# Fitting a minibinder to a DUF5069 protein

An interface that mixes oily and charged groups poses a chemical problem: a binder has to cover the nonpolar surface without stranding a charge away from water. The site on this DUF5069 domain-containing protein from Opitutae is such a mixture, with aromatic and aliphatic side chains lying among acids and bases.

Target sequence: MQKLRRPSDKLAGCVWLPRFIDKTRYYLAGTLEPDFVLPYCHPVATDGAFLKHFGIQKQEIIEVIRLSSGSDAPVGEWFQGRSACSANHVEAWNALAPNLGRPGFPVHRGFQFLLKTYYGGDIPDPRVDSVFTVIAFDEGYLEELTPRDSLKSMQ

Starting 69-residue minibinder: EEEELSEEEKEEILSRMKIFFKKDFFVLFAVSEEDFSEEDLDDDASDEEILKVFKKVVKYIYKYNEENQ

Co-folded model of the target and the binder:
């Protein structure tokens, strides 16, 4: 399976951006898994919301990533240099995107219906309550974010 | 009538939505069709209302992909 950075990982302070870069690199190499091809940059997918929030043209960010030659730093510098990606806009995205599907946030009702339907009413982990945490659970990341991990600092 | 979804239609809609659910696919805004202009999935939406919205979402996803190949 292709490894993607988790939705909550940050570049230039911005969640989702590392994951978007990973998908773009697979896309440019012609190796992006078929199941990701349809949602990649689709306007109703999370990539589409990300691009729309920051006013980013798909072709521009793909070219920036291509020219980065596998390094995140040039992408992060380009992103931070955009007026539409200032701290205000990043803070707004980081307050919204990780909470998609939760009560009081967009898509909550439809997300909760799908979540219960997909798991047959037996949600395997109570932390699976948002778009980001469904992805993290499905890709094996929730174990790294458990309360136990925060408690191990006691040693 | 077309306002009521058959059990077969419900199963098909759910099958397609489950495929989209985990692959970074998620509808973040209302599909702009005449009878779907806001989040129709408000607090008291019934299962039937949700499935009718999902039918419109699935239609939009594939229509967009066909038009933007």
């Amino acid at each position: 399976m292709q490894k993607l950075r988790r939705p909550s990982d940050k570049l230039a302070g911005c969640v989702w951006l590392p994951r978007f870069i990973d998908k773009t690199r697979y896309y440019l190499a012609g190796t992006l898994e078929p199941d990701f091809v349809l949602p990649y940059c689709h306007p109703v997918a999370t990539d589409g919301a990300f691009l729309k929030h920051f006013g980013i043209q798909k072709q521009e960010i793909i070219e920036v990533i291509r020219l980065s030659s596998g390094s995140d730093a040039p992408v992060g510098e380009w992103f931070q240099g955009r007026s539409a990606c200032s701290a205000n806009h990043v803070e707004a995205w980081n307050a919204l995107a990780p909470n998609l599907g939760r009560p009081g946030f967009p898509v909550h009702r439809g997300f909760q219906f799908l979540l219960k339907t997909y798991y047959g009413g037996d949600i395997p982990d109570p932390r699976v309550d948002s778009v980001f945490t469904v992805i993290a659970f499905d890709e094996g990341y929730l174990e790294e974010l458990t309360p136990r991990d925060s408690l191990k600092s006691m040693q | 009538e077309e306002e009521e979804l058959s059990e077969e239609e419900k199963e098909e809609i759910l099958s397609r939505m489950k495929i989209f659910f985990k692959k970074d696919f998620f509808v973040l805004f209302a599909v702009s069709e005449e009878d779907f202009s806001e989040e129709d999935l408000d607090d008291d939406a019934s299962d039937e209302e949700i499935l009718k919205v999902f039918k419109k979402v699935v239609k939009y996803i594939y229509k967009y992909n066909e038009e933007n190949q």

The binder meets the target with two helices and the long loop between them. Each step alters the binder and is compared with the baseline, the best design so far. All structures and outcomes here are computed predictions, not measurements.

## D42A

What happens when the loop gives up an acid? With D42A, the design scores level with the baseline. Aspartate only grazes the target's R109, and alanine does the same, so the charge seems to add little here. The change is not kept.

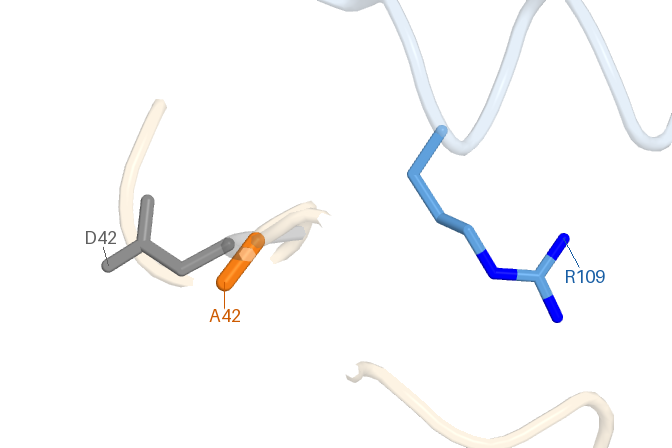
D42A beside the target's R109, with the old side chain in gray, the new one in orange and target residues in blue. Only one of the repeated predictions is pictured each time, with dashes for its possible hydrogen bonds; the text goes by what most predictions agree on, which may be fewer bonds.

## E39D

Does the length of another loop acid matter? E39D leaves the prediction essentially unchanged. Glutamate brushes the target's V107, while the shorter aspartate has no consistent partner. That glancing contact looks dispensable, and the starting design remains the baseline.

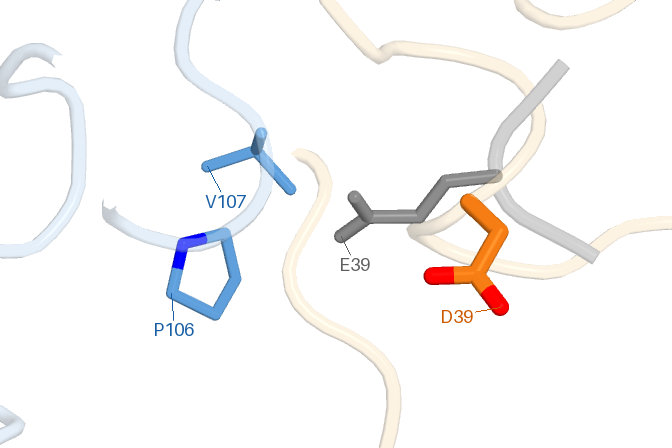
E39D with the target's P106 and V107.

## F25G, L41F and A45K

What if the loop loses one ring, gains another and adds a lysine? Together, F25G, L41F and A45K score far above the baseline, and all three are carried forward.

The binder's F25 lies against the target's L38, P39, H42, V44 and A45, whereas glycine only skims the surface around V44 and T46. At binder position 41, phenylalanine trades leucine's contact with the target's R109 for V107 and G110. The binder's new K45 makes a backbone hydrogen bond to R109, which alanine merely grazes.

Glycine may let the loop settle differently while the new ring covers nonpolar surface, but no change is tested alone, so the credit belongs to the set.

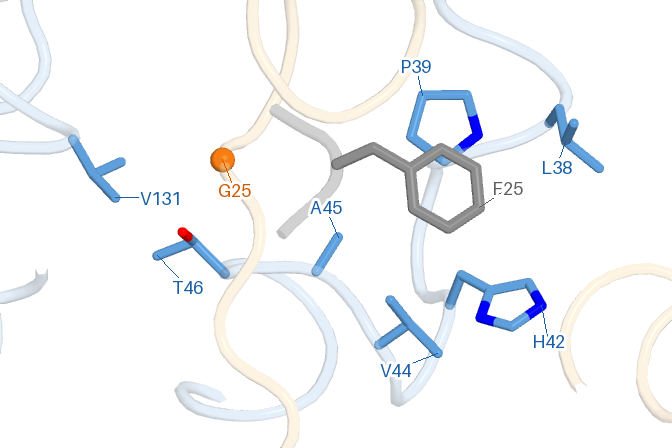
F25G with the target's L38, P39, H42, V44, A45, T46 and V131.

## M17A

How much does the first helix depend on its methionine? M17A comes out about even and is not adopted. Methionine rests on the target's L114, while alanine loses that contact and just brushes Y118. The binder's F21 and F54 also cover L114, which may explain the tolerance.

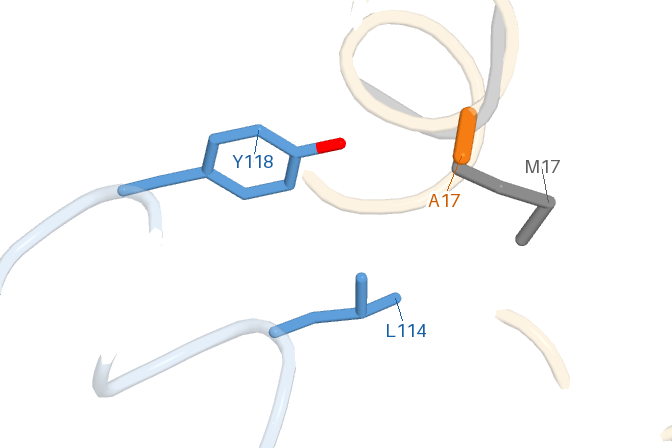
M17A with the target's L114 and Y118.

## I61M

Can a flexible chain replace a branched one in the second helix? I61M scores below the baseline, so isoleucine stays. It touches the target's L38, H42 and V44, while methionine keeps H42 and V44 but misses L38. Isoleucine's shape probably fits this patch more closely.

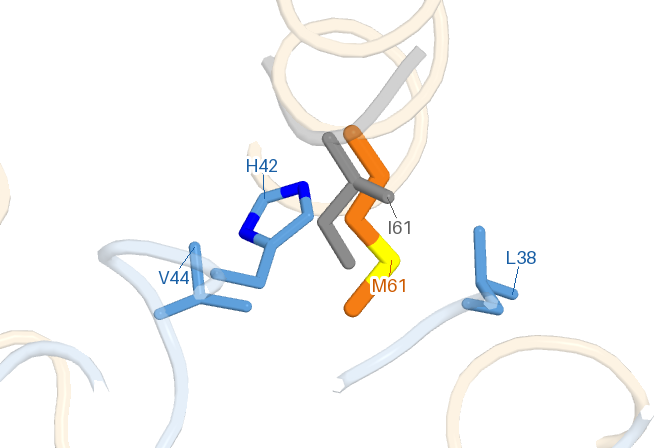
I61M with the target's L38, H42 and V44.

## F54Y

Is there room for a hydroxyl on this second-helix ring? The prediction for F54Y is a tie, and the baseline stands. Tyrosine keeps phenylalanine's contacts with the target's G110, F113 and L114 and adds a hydrogen bond to the G110 backbone. That bond may only repay the cost of taking the hydroxyl out of water.

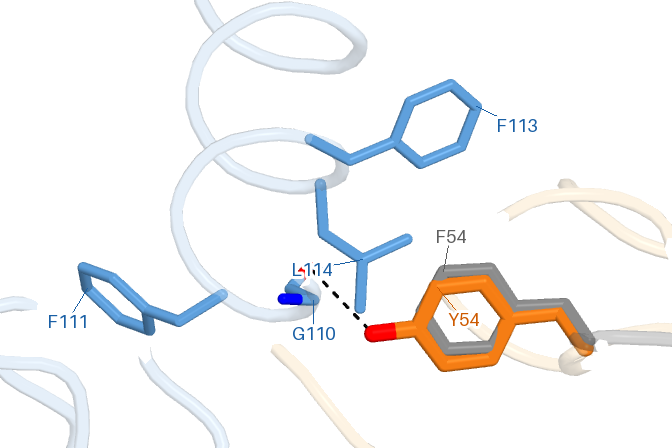
F54Y with the target's G110, F111, F113 and L114.

## D47W

What does a large aromatic do in place of this second-helix acid? D47W comes out far behind in the prediction and is dropped. The binder's aspartate forms salt bridges with the target's R109 and K116 while touching F113. Tryptophan retains only F113. Losing the charge pairing is a likely cause, and the added bulk may contribute.

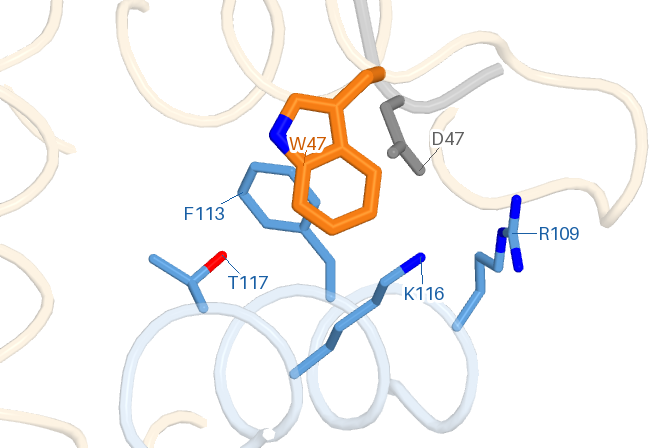
D47W with the target's R109, F113, K116 and T117.

## D47E, I50L and Y64Q

How does the second helix take a longer acid, a leucine and an amide? D47E, I50L and Y64Q together score below the baseline and are set aside.

Glutamate still touches the target's F113 but loses the salt bridges, despite carrying the same charge. Leucine preserves isoleucine's contacts with the target's R109 and F113. Glutamine keeps tyrosine's contact with the target's H42 but lets go of P43. The lost salt bridges echo D47W, suggesting that reach matters as well as charge, though the blame cannot be assigned to one change.

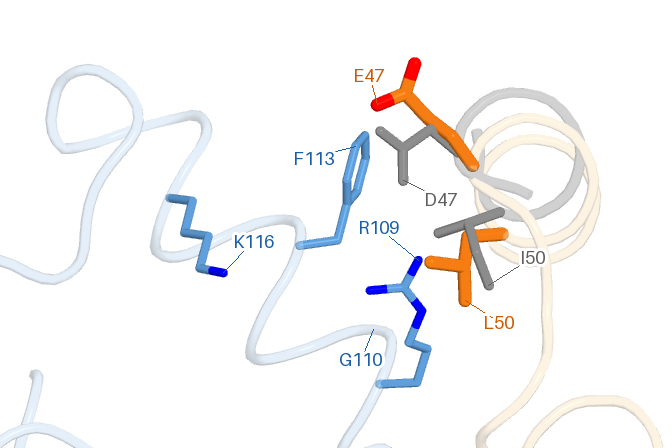
I50L and D47E with the target's R109, G110, F113 and K116.

## K23R

What does swapping one base for another do in the first helix? K23R scores about the same as the baseline and is not retained. Like lysine, arginine lies against the target's D35 and F36 and makes a backbone hydrogen bond to R19. It adds a salt bridge with that D35, but water may compete well enough to cancel the benefit.

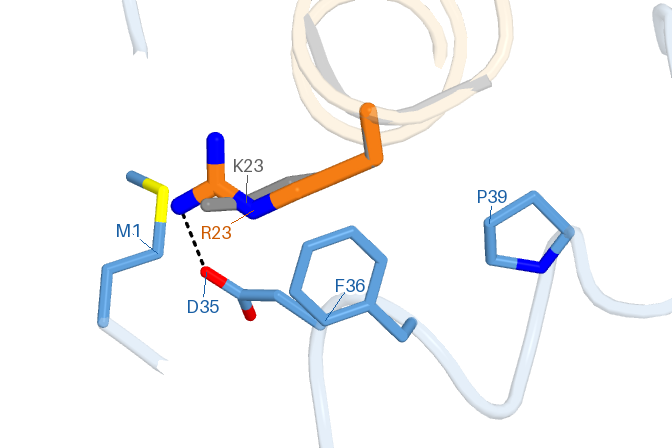
K23R with the target's M1, D35, F36 and P39.

## L14W, A30I and I61L

What follows from reshaping nonpolar residues in both helices and the loop? L14W, A30I and I61L land far behind in the prediction, leaving the baseline in place.

Tryptophan spreads over the target's L114, T117 and Y118 but loses leucine's backbone hydrogen bond to Y118. The binder's A30 nestles against the target's P43, G48 and K52, where isoleucine finds no lasting contact. Leucine at binder position 61 misses the target's L38, as methionine does. Any of these losses could contribute.

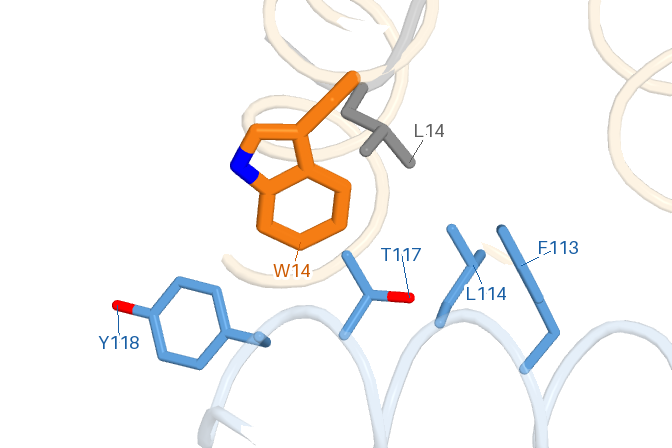
L14W with the target's F113, L114, T117 and Y118.

## D35G

Can a loop residue with no regular target partner make a difference? D35G comes out ahead in the prediction and joins the baseline.

Neither aspartate nor glycine holds a contact with the target, so direct interactions do not explain the gain. Elsewhere in the loop, the binder's F26 picks up the target's F111 and L114, and its V27 picks up A49, while some other contacts lapse. Glycine's backbone freedom, or the removal of a charge from an acidic stretch, may help the loop settle.

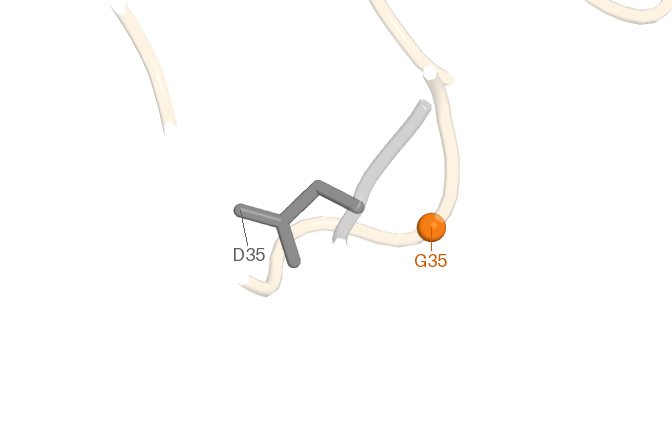
The binder's D35G, with no target residue close enough to be drawn.

## V57D

Will this part of the second helix accept a charge? V57D scores far below the baseline and is discarded. Valine meets the target's V44, a natural nonpolar pairing, and aspartate abandons it. A carboxylate is costly to bury beside hydrocarbon, and aspartate is also a poor helix former; both could matter.

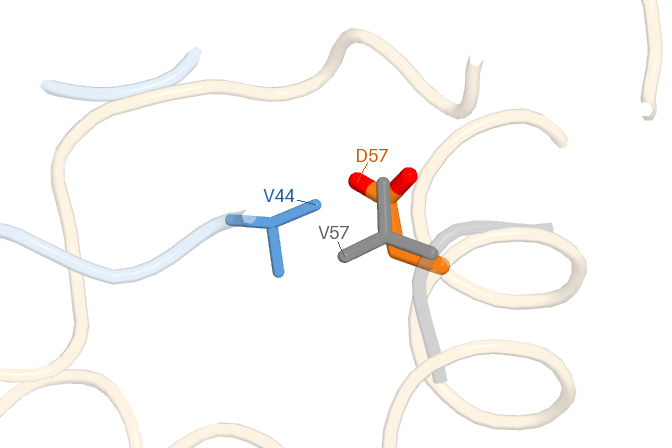
V57D with the target's V44.

## F54L

Does binder position 54 need a ring, or just a nonpolar group? F54L falls behind in the prediction, so phenylalanine remains. Leucine still reaches the target's F113 and L114 but no longer covers G110. Glycine leaves room for a flat ring to approach the target's helix, which may be why phenylalanine and tyrosine both do better.

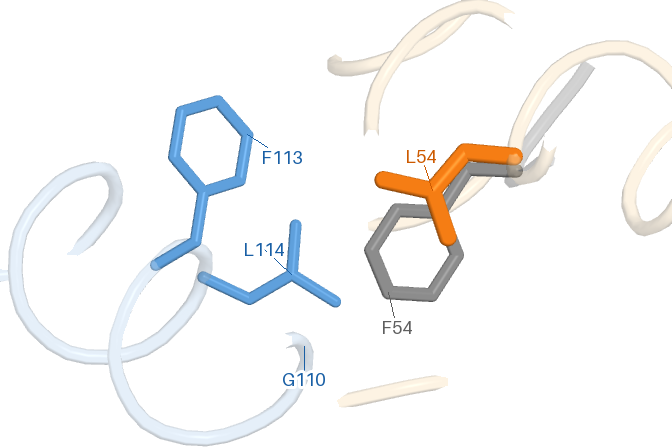
F54L with the target's G110, F113 and L114.

## A30M

What does a longer side chain do at this loop position? A30M scores below the baseline and is not kept. Alanine sits lightly against the target's P43, G48, A49 and K52, while methionine only grazes K52. Isoleucine also loses contact here, which suggests a spot suited to something small.

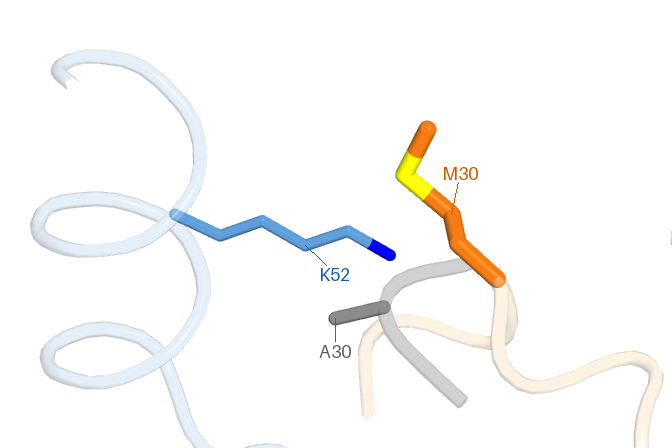
A30M near the target's K52, with the old binder laid onto the new pose.

## K18R, K22L and F26L

What happens when two first-helix lysines and a loop ring change together? K18R, K22L and F26L come out behind, and the baseline holds.

Arginine preserves lysine's contacts with the target's Y118. Leucine at binder position 22 touches the target's D138 but cannot make lysine's salt bridge to it, or its hydrogen bond to Y119. At binder position 26, leucine leaves the target's V107, F111 and L114 for V44. Both leucines are plausible causes, though neither is isolated.

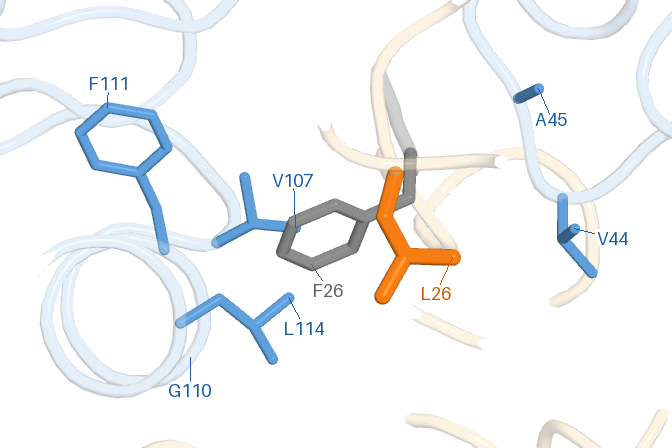
F26L with the target's V44, A45, V107, G110, F111 and L114.

## L14Y, I19L and F26L

How does that loop leucine fare with different partners? Combined, L14Y, I19L and F26L score far below the baseline, and none is kept.

Tyrosine retains leucine's contacts with the target's T117 and Y118 and adds F113. In the same helix, I19L keeps the target's D35 but loses P39. The binder's L26 again shifts to the target's V44. That repeated shift suggests the ring helps seat the loop, although the other changes may share the cost.

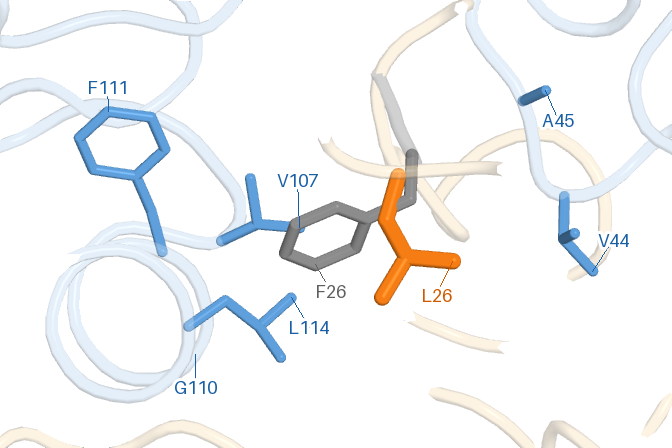
F26L in this combination, with the target's V44, A45, V107, G110, F111 and L114.

## L14M

What does changing binder position 14 do on its own? L14M comes out behind in the prediction, so leucine stays. Methionine keeps the contact with the target's T117 and the backbone hydrogen bond to Y118, and also reaches F113 and L114. The contacts do not explain the decline, a reminder that touching more surface need not improve a design.

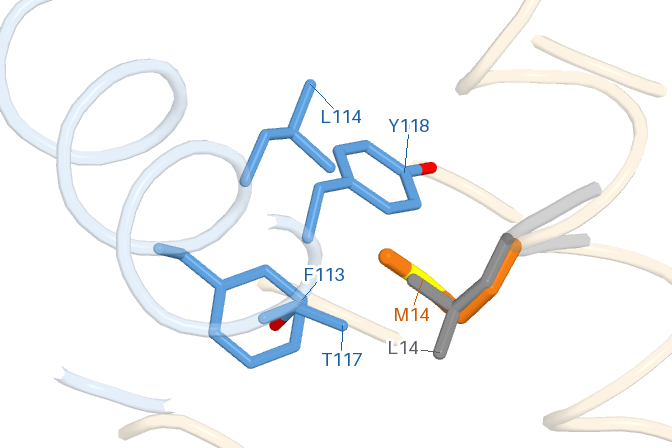
L14M with the target's F113, L114, T117 and Y118.

## The resulting design

The best design carries F25G, D35G, L41F and A45K, all in the loop. It scores far above the start, and its interface is predicted with confidence.

Final sequence: EEEELSEEEKEEILSRMKIFFKKDGFVLFAVSEEGFSEEDFDDDKSDEEILKVFKKVVKYIYKYNEENQ

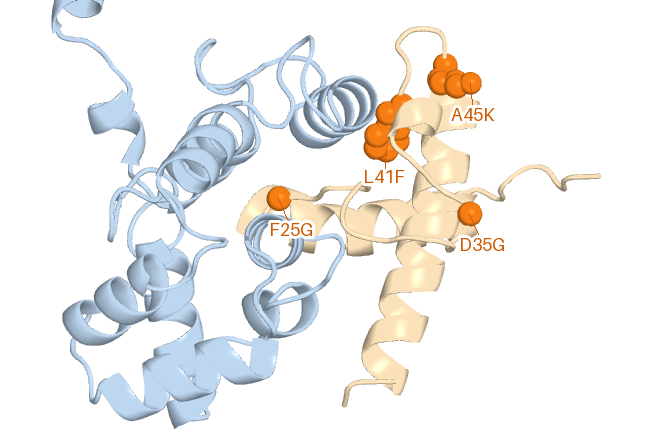
The final complex, with the target in pale blue, the binder in pale orange and side chains that differ from the start as orange spheres.

## What this target wants

The predictions favor nonpolar cover on two patches. Around the target's G110 to L114, the binder supplies the rings of F21, F26, F41 and F54. Position 54 accepts phenylalanine or tyrosine, while the case for F26 rests on combined changes. Around the target's L38 to V44, the binder uses F20, V57, Y60, I61 and Y64, with valine preferred to aspartate at 57 and isoleucine to methionine at 61.

The favored charges have well-placed partners: the binder's short D47 pairs with the target's R109, and its K22 with the target's D138. Within the binder, the predictions also favor leucine at 14, alanine at 30 and glycine at 35, with G25, F41 and K45 supported as a group. They argue against a charge at 57, losing the ring at 54, and longer or bulkier side chains at 14, 30 and 47.